Reading a nanobody interface on a DEK C-terminal domain

A phenylalanine stands out from a helix of the target, a DEK C-terminal domain-containing protein from Trichonephila. Leucines lie beside its ring, acidic residues border the patch, and the CDR2 and CDR3 loops of a nanobody meet over it.

The target sequence is: MYKNALKEDLIRVVEELDGTVESSDTVAKLKTKIEKSSTFESDADFVKTLIKNYIDERVSRNERQATLEKQKIELAKLQLAQLEK

The starting nanobody is: DVQLVESGGGLVQPGGSLRLSCAASGRTLSSLNMGWFRQAPGKEREFIGAILKTSGFTYYALSEKGRFTISRDNSKNTLYLQMNSLRPEDTAVYYCAAHPRVPSTTSSAYAYWGQGTLVTVSS

Folding the sequences together gives this model.
């Protein structure tokens, strides 16, 4: 259920499940908070889906940011080429 | 402090489509975990699907996979259930429900309920 999850994903899941996240929380503590939530007790598959959705959202966001950075580099190259003329 | 009013129910033929609305007042939809349930005569309320307040992610009962779609329009403070490929077994009173803190697939977890809208699927 936590495969490929980062700490930030678990924080977002705990907050979605109406949990409190402390700055000192470890990954292990966050997993415990998720597994003790009322949502998990009533429907573990729902929580598994939620974890996957946050992981996928993070991966998509990172891919979009990488694309934007590449586009900024290409624009800068074109602008520099115009100045050399 | 939340009021929910469903609309859009009616008689529809098998294979047809229908869109239900759930108008909310008292709080914004973006602050509420919302769910759709239904209750056929003589049966328990059955979970259809939910939309989470923070992420906006949707989750559906396996039995409804692919036929029903939940969406929301925050500018109208309205939740929607689009139902396609309707069957006589879909005949029920449909309810929207809300919980300000906790998402759930269990009807007893929800704090606020609409009065329901009747959907009849029959030729």
């Amino acid at each position: 259920m936590y495969k490929n999850a980062l700490k930030e994903d678990l924080i977002r899941v705990v907050e979605e499940l109406d949990g409190t996240v402390e700055s000192s929380d470890t990954v292990a503590k966050l997993k415990t908070k998720i597994e003790k939530s009322s949502t998990f007790e009533s429907d573990a598959d729902f929580v598994k889906t939620l974890i996957k959705n946050y992981i996928d959202e993070r991966v998509s966001r990172n891919e979009r940011q990488a694309t934007l950075e590449k586009q900024k580099i290409e624009l800068a190259k074109l602008q520099l080429a115009q100045l050399e003329k | 402090d939340v009021q929910l009013v469903e609309s859009g129910g009616g008689l529809v033929q098998p294979g047809g489509s229908l869109r239900l609305s759930c108008a909310a007042s008292g709080r914004t939809l973006s602050s509420l975990n919302m769910g759709w349930f239904r209750q056929a005569p003589g049966k328990e309320r059955e979970f259809i699907g939910a939309i989470l307040k923070t992420s906006g992610f949707t989750y559906y009962a396996l039995s409804e996979k692919g036929r029903f779609t939940i969406s929301r329009d925050n500018s109208k403070n309205t939740l929607y259930l689009q139902m396609n490929s309707l069957r006589p077994e879909d005949t029920a009173v449909y309810y929207c429900a809300a919980h300000p803190r906790v998402p759930s697939t269990t009807s007893s977890a929800y704090a606020y309920w609409g009065q329901g809208t009747l959907v009849t699927v029959s030729s």

Numbering is sequential along each chain and follows no antibody scheme. All structures and effects on binding are computed with a model, not measured.

At the start, the binder's Leu52, Tyr59, Pro103 and Thr105 surround that ring, target Phe46. Binder Thr54 and Ser55 hydrogen-bond to target Glu16, binder Phe57 lies across target Leu50, Asn53 and Tyr54, and binder Arg101 meets target Asp18. Each mutant is made from the running best and compared with it, and every substitution is in the binder.

T106K is expected to enhance affinity. In CDR3, threonine only grazes target Ser42, whereas lysine also brushes target Asp43, and the neighbouring binder Thr105 gains a backbone hydrogen bond to that aspartate. A positive charge near an acidic residue may help. This mutant becomes the running best.

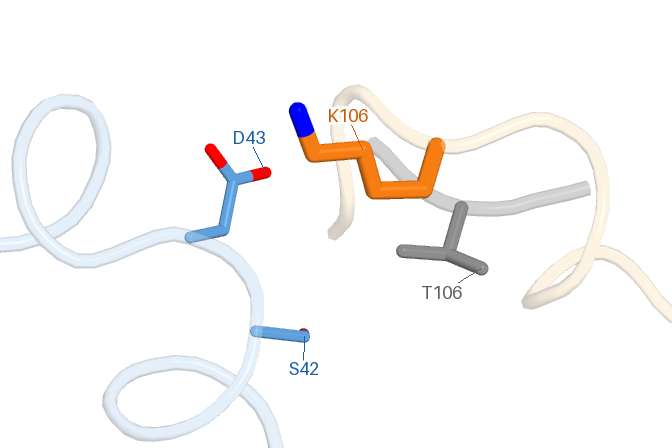
T106K is shown beside target Ser42 and Asp43, with the old side chain gray, the new one orange and target residues blue. The close-ups each come from a single predicted structure, whose polar contacts are dashed; the text goes by what most predictions agree on, which may be fewer bonds.

With T54I, the nanobody is more likely to bind, by the model. This CDR2 position keeps its backbone hydrogen bond to target Glu16 and now rests against target Glu15 and Glu16. Glutamate has a nonpolar stem beneath its charged tip, which plausibly suits isoleucine. Ile54 is carried forward with Lys106.

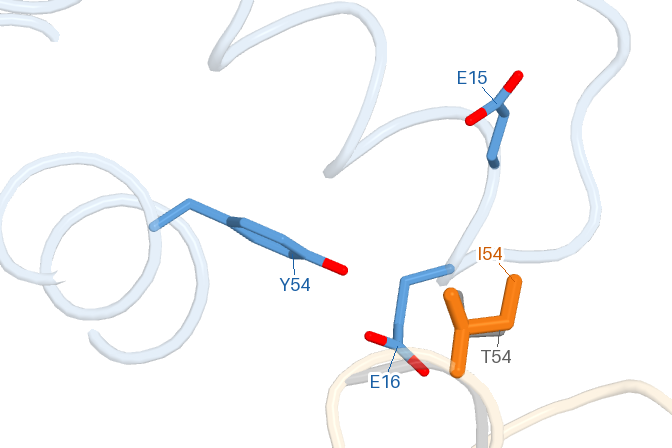
T54I is shown with target Glu15, Glu16 and Tyr54.

T58I leaves predicted affinity about the same. The CDR2 threonine only skims target Asn53, and isoleucine makes no lasting contact, so there seems little to gain or lose. The running best keeps Thr58.

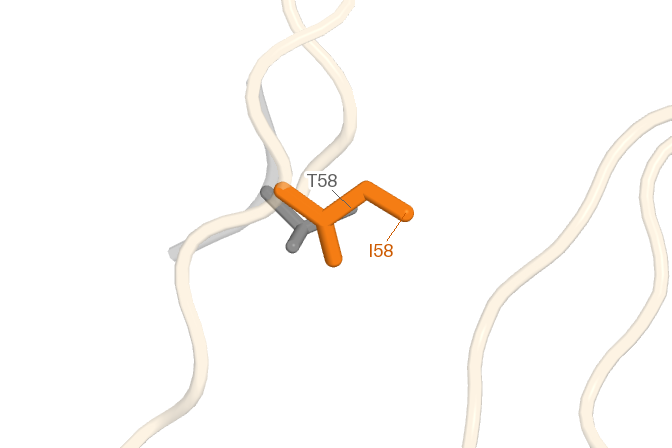
T58I is shown with no target residue close enough to draw.

S55G+T58I is expected to reduce affinity. Binder Ser55, in CDR2, hydrogen-bonds to target Glu16 through both backbone and side chain and leans on target Tyr54. Glycine only grazes these residues, and Ile58 again loses the light touch on target Asn53. Since T58I alone is neutral, the missing serine side chain is the likely cause. Neither substitution is kept.

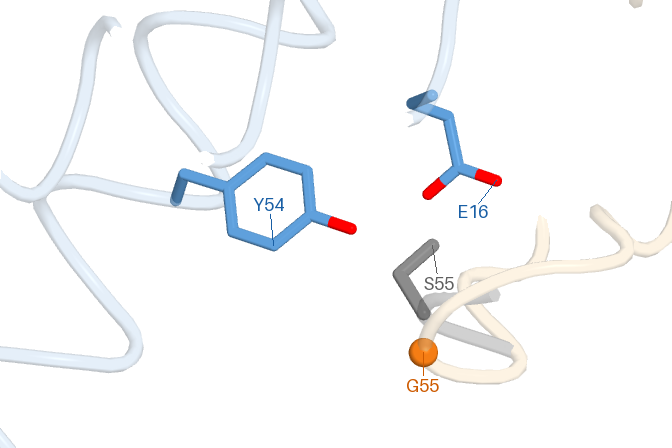
S55G is shown with target Glu16 and Tyr54.

The mutant S55G+K106T is far less likely to bind, by the model. Gly55 loses the bonds to target Glu16, Thr106 gives up the lysine's contact with target Asp43, and binder Thr105 loses its backbone bond to that aspartate. Loosening both loops together may explain the size of the drop, and the running best stands.

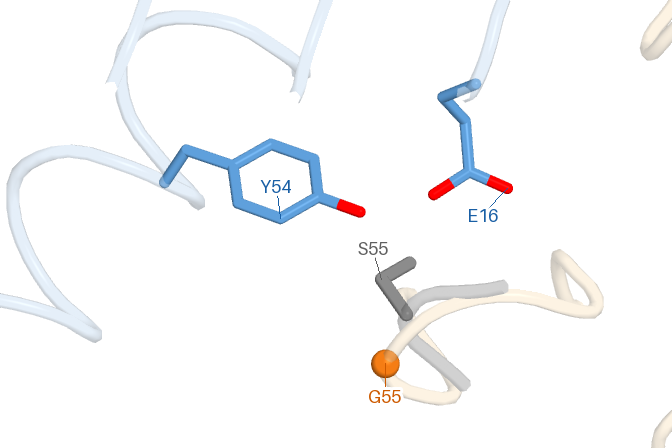
S55G appears beside target Glu16 and Tyr54.

K106T alone is expected to make little difference to affinity. Contact with target Asp43 goes, as does the backbone bond from binder Thr105, leaving Thr106 a faint touch on target Ser42. Lysine's earlier advantage is thus not evident with Ile54 present, and the contacts do not say why. The result points to Gly55, perhaps aggravated by the pairing, as the previous mutant's main problem. Lys106 stays.

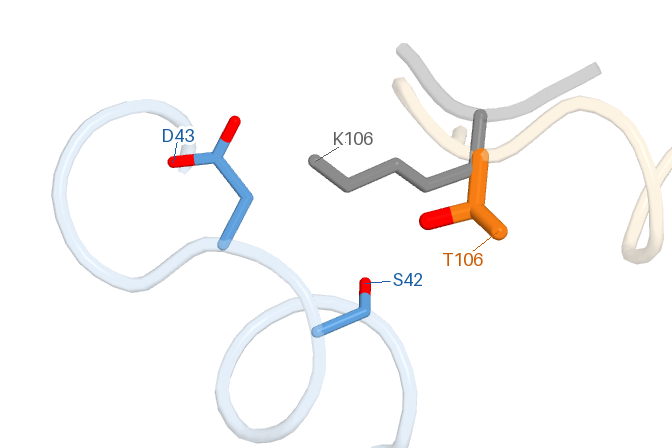
K106T is shown with target Ser42 and Asp43.

P103W is expected to reduce affinity sharply. The CDR3 proline nestles against target Leu17 and Phe46 while its backbone hydrogen-bonds to target Thr39. With tryptophan, the model cannot place the binder reliably, so there are no new contacts to interpret. The indole may be too bulky, or the loop may need proline's rigidity. Pro103 is retained.

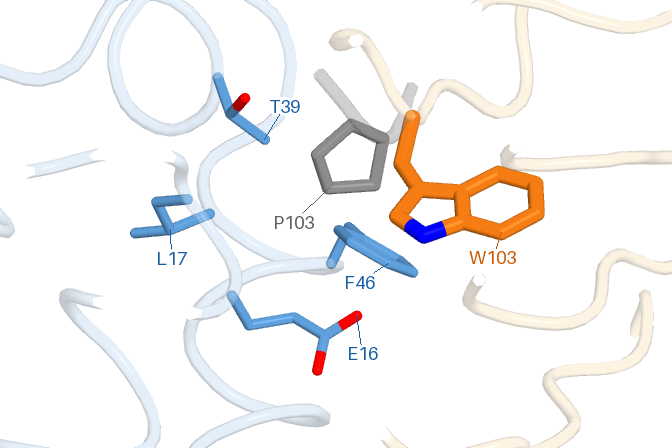
P103W is shown with target Glu16, Leu17, Thr39 and Phe46.

By the model, F57Y makes binding less likely. The CDR2 ring still covers target Leu50, Asn53 and Tyr54, and the new hydroxyl bonds to the backbone of Asn53. However, contact with target Glu57 disappears, along with the backbone bond from binder Thr105 to target Asp43. A hydroxyl must shed water to enter an interface, and its new bond may not repay that cost. Phe57 remains.

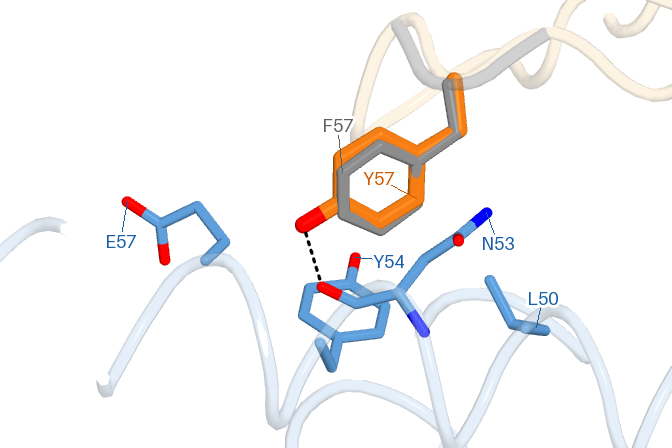
F57Y is shown with target Leu50, Asn53, Tyr54 and Glu57.

For S55G+T58N, a large reduction in affinity is expected. Gly55 makes backbone hydrogen bonds to target Glu16 and Tyr54 but lacks the serine hydroxyl, while Asn58, like threonine, only skims target Asn53. Binder Pro103 also loses its bond to target Thr39. The substitutions are not separated here, though every mutant containing Gly55 fares worse. Both are set aside.

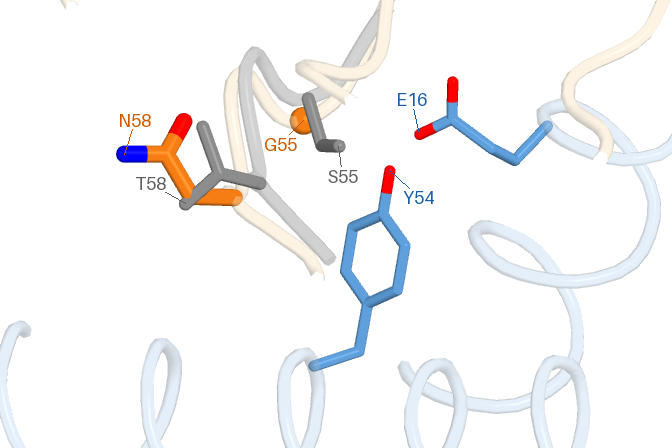
S55G+T58N is shown with target Glu16 and Tyr54.

The CDR3 pair H99N+V102A is more likely to bind, by the model. Neither histidine nor asparagine at 99 holds a contact with the target. Alanine at 102 keeps valine's light touches on target Asp18, Ser38 and Thr39 and adds Leu17. Elsewhere, binder Tyr59 gains target Asp45, binder Leu52 leaves target Leu50, and binder Thr105 loses its backbone bond to target Asp43. These mixed shifts do not explain the gain, and neither substitution can be credited alone. Both join the running best.

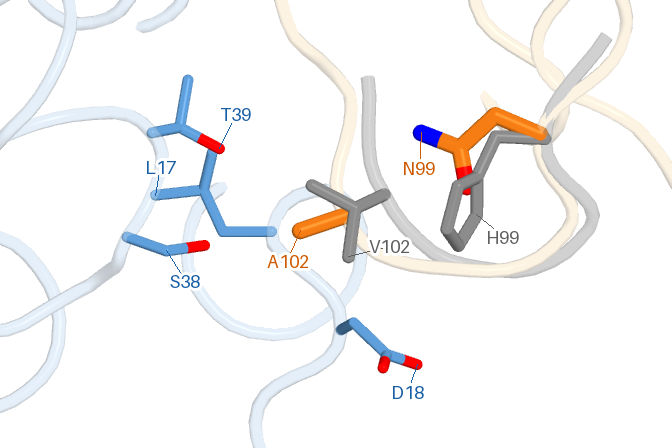
H99N+V102A is shown with target Leu17, Asp18, Ser38 and Thr39.

A111D is about as likely to bind as the running best, by the model. Neither side chain at this CDR3 position engages the target. Binder Arg101 loses its salt bridge to target Asp18 at no evident cost, and Ala111 stays.

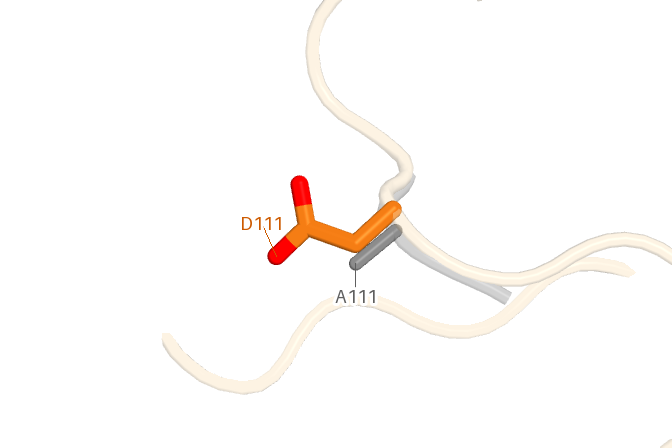
A111D is shown with no target residue near enough to draw.

Y59V+S104I is expected to reduce affinity greatly. In CDR2, Tyr59 spans target Asp45, Phe46 and Thr49, whereas valine reaches only Phe46. In CDR3, Ile104 settles against target Thr39 in place of serine's faint contacts with target Ser42 and Phe46. Losing the broad aromatic surface is a plausible cause, although either substitution could contribute. Neither is carried forward.

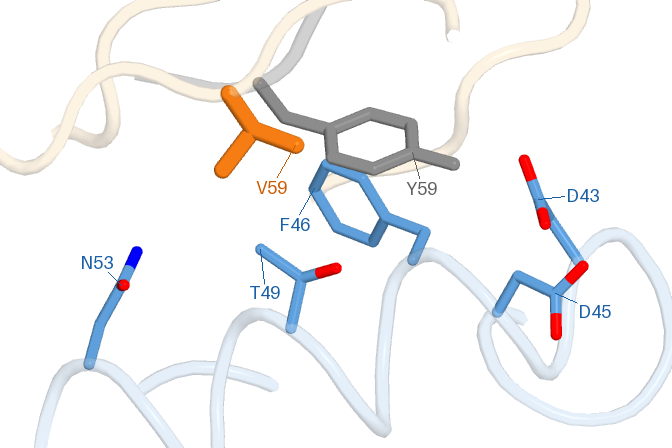
Y59V is shown with target Asp43, Asp45, Phe46, Thr49 and Asn53.

With I54T+Y110W, binding is much less likely, by the model. Thr54 adds a hydrogen bond to target Glu16, and CDR3 position 110 stays off the target. Binder Ser104, Thr105 and Lys106 all gain polar interactions with target Asp43. Against this, binder Tyr59 leaves target Asp45, Thr105 leaves target Phe46, and Arg101 loses its bridge to target Asp18. Extra polar bonds evidently do not guarantee a better prediction, and the pair is dropped.

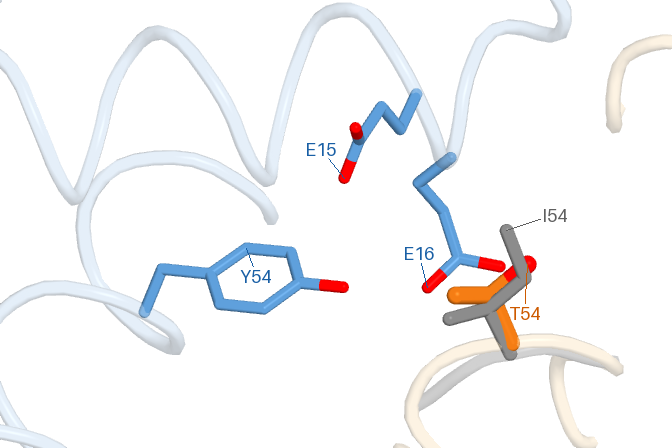
I54T is shown with target Glu15, Glu16 and Tyr54.

On its own, S104I is expected to reduce affinity. Isoleucine only brushes target Ser38, Thr39 and Ser42, while binder Tyr59 loses target Asp45, binder Thr105 loses target Asp43, and the binder's Arg101 salt bridge breaks. The bulkier residue may shift the loop, and Ser104 is kept. The drop is smaller than for Y59V+S104I, suggesting that Y59V adds harm of its own.

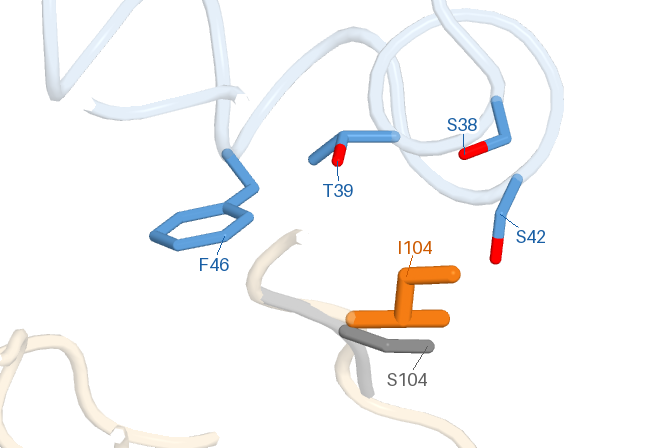
S104I is shown with target Ser38, Thr39, Ser42 and Phe46.

S55I+T105D is far less likely to bind, by the model. Ser55 had held target Glu16 and Tyr54, and Thr105 had rested on target Asp43 and Phe46, but the mutant yields no trustworthy arrangement of the complex. Isoleucine lacks the serine hydroxyl, and aspartate could repel target Asp43. Either might be responsible, and neither is kept.

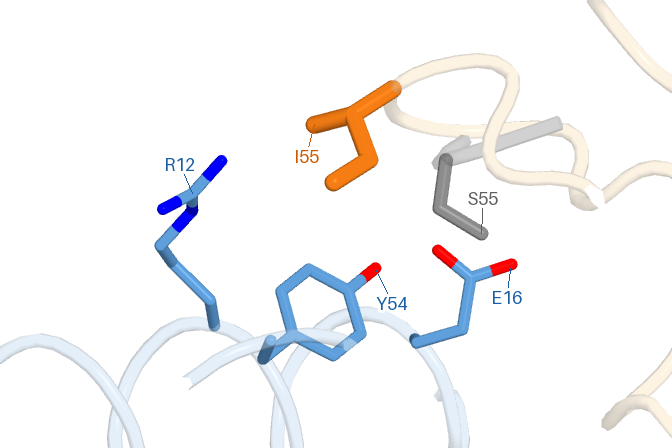
S55I is shown with target Arg12, Glu16 and Tyr54.

A steep reduction in affinity is expected from I54S. Serine preserves the backbone bond to target Glu16 but loses the packing against it. Binder Ser55 also comes off target Tyr54, although binder Leu52 regains target Leu50. Together with isoleucine's advantage over threonine, this suggests that position 54 benefits from nonpolar bulk. Ile54 stays.

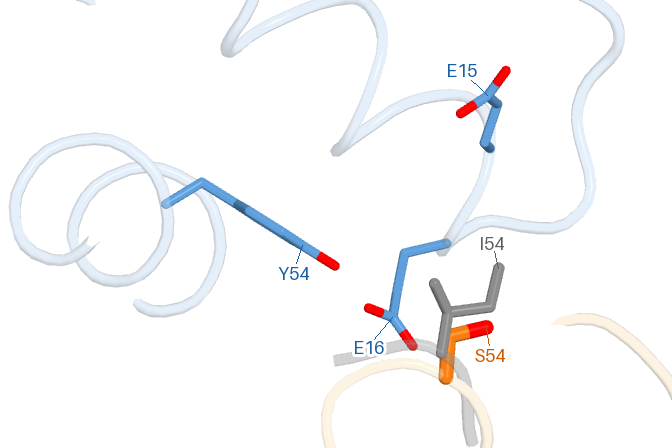
I54S is shown with target Glu15, Glu16 and Tyr54.

R101K is expected to leave affinity essentially unchanged. The CDR3 arginine lies against target Asp18 and forms a salt bridge, while lysine scarcely reaches it. As with A111D, the bridge seems dispensable, perhaps because water competes well for these charges. The running best keeps Arg101.

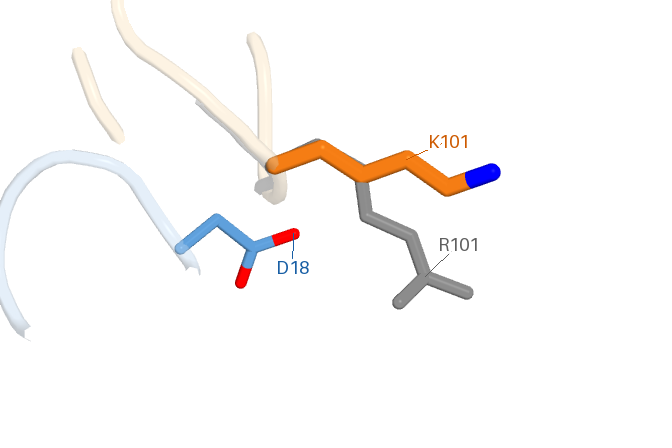
R101K is shown with target Asp18.

Y59T+T105N makes the nanobody much less likely to bind, by the model. Thr59 keeps target Phe46 but loses Asp45 and Thr49, and Asn105 trades packing against target Asp43 and Phe46 for a hydrogen bond to Asp43. Binder Pro103 gains target Glu16, and binder Lys106 leaves target Ser42. Thinner coverage around Phe46 may explain the loss, though it cannot be assigned to one substitution. The pair is not adopted.

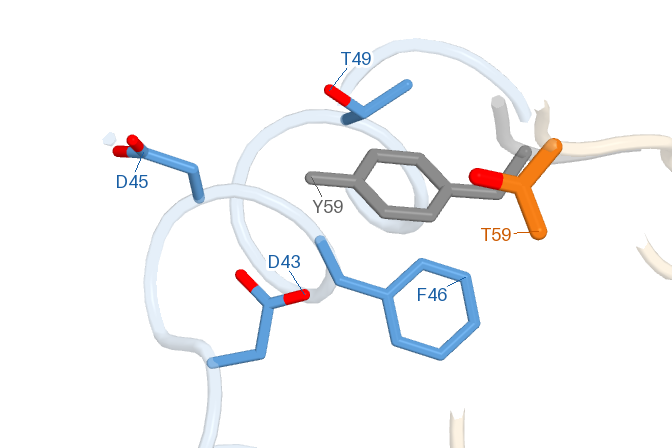
Y59T is shown with target Asp43, Asp45, Phe46 and Thr49.

The best design overall carries T54I+H99N+V102A+T106K. By the model, it is far more likely to bind than the starting nanobody, and its interface is predicted with confidence.

Its sequence is: DVQLVESGGGLVQPGGSLRLSCAASGRTLSSLNMGWFRQAPGKEREFIGAILKISGFTYYALSEKGRFTISRDNSKNTLYLQMNSLRPEDTAVYYCAANPRAPSTKSSAYAYWGQGTLVTVSS

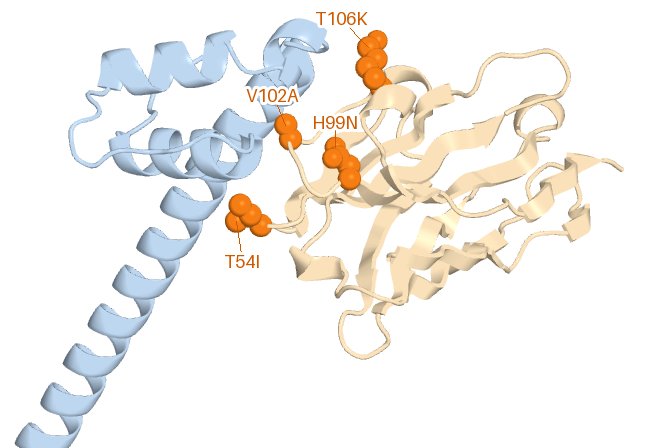
The whole final complex is shown with the target pale blue, the binder pale orange and the side chains that differ from the start as orange spheres.

The predictions favor a binder that keeps target Phe46 enclosed, with a broad aromatic residue at 59, a compact proline at 103 and threonine at 105, alongside Leu52, which is never varied. Around target Glu16, they favor nonpolar bulk at binder position 54 and a small, hydrogen-bonding serine at 55. At binder position 57, phenylalanine is preferred to tyrosine. In CDR3, serine is preferred to isoleucine at 104, and Asn99 and Ala102 are favored as a pair. Charge pairing looks secondary, since Lys106 helps in only one setting and the Arg101 salt bridge can go without evident cost.

The changes to avoid in the binder are tryptophan at 103, a small polar residue at 54 and, on the evidence of paired substitutions, shrinking Tyr59 or replacing Ser55. Aspartate and asparagine at 105 are suspect but never isolated. On this target, the predictions generally favor preserving close packing over trading it for extra hydrogen bonds.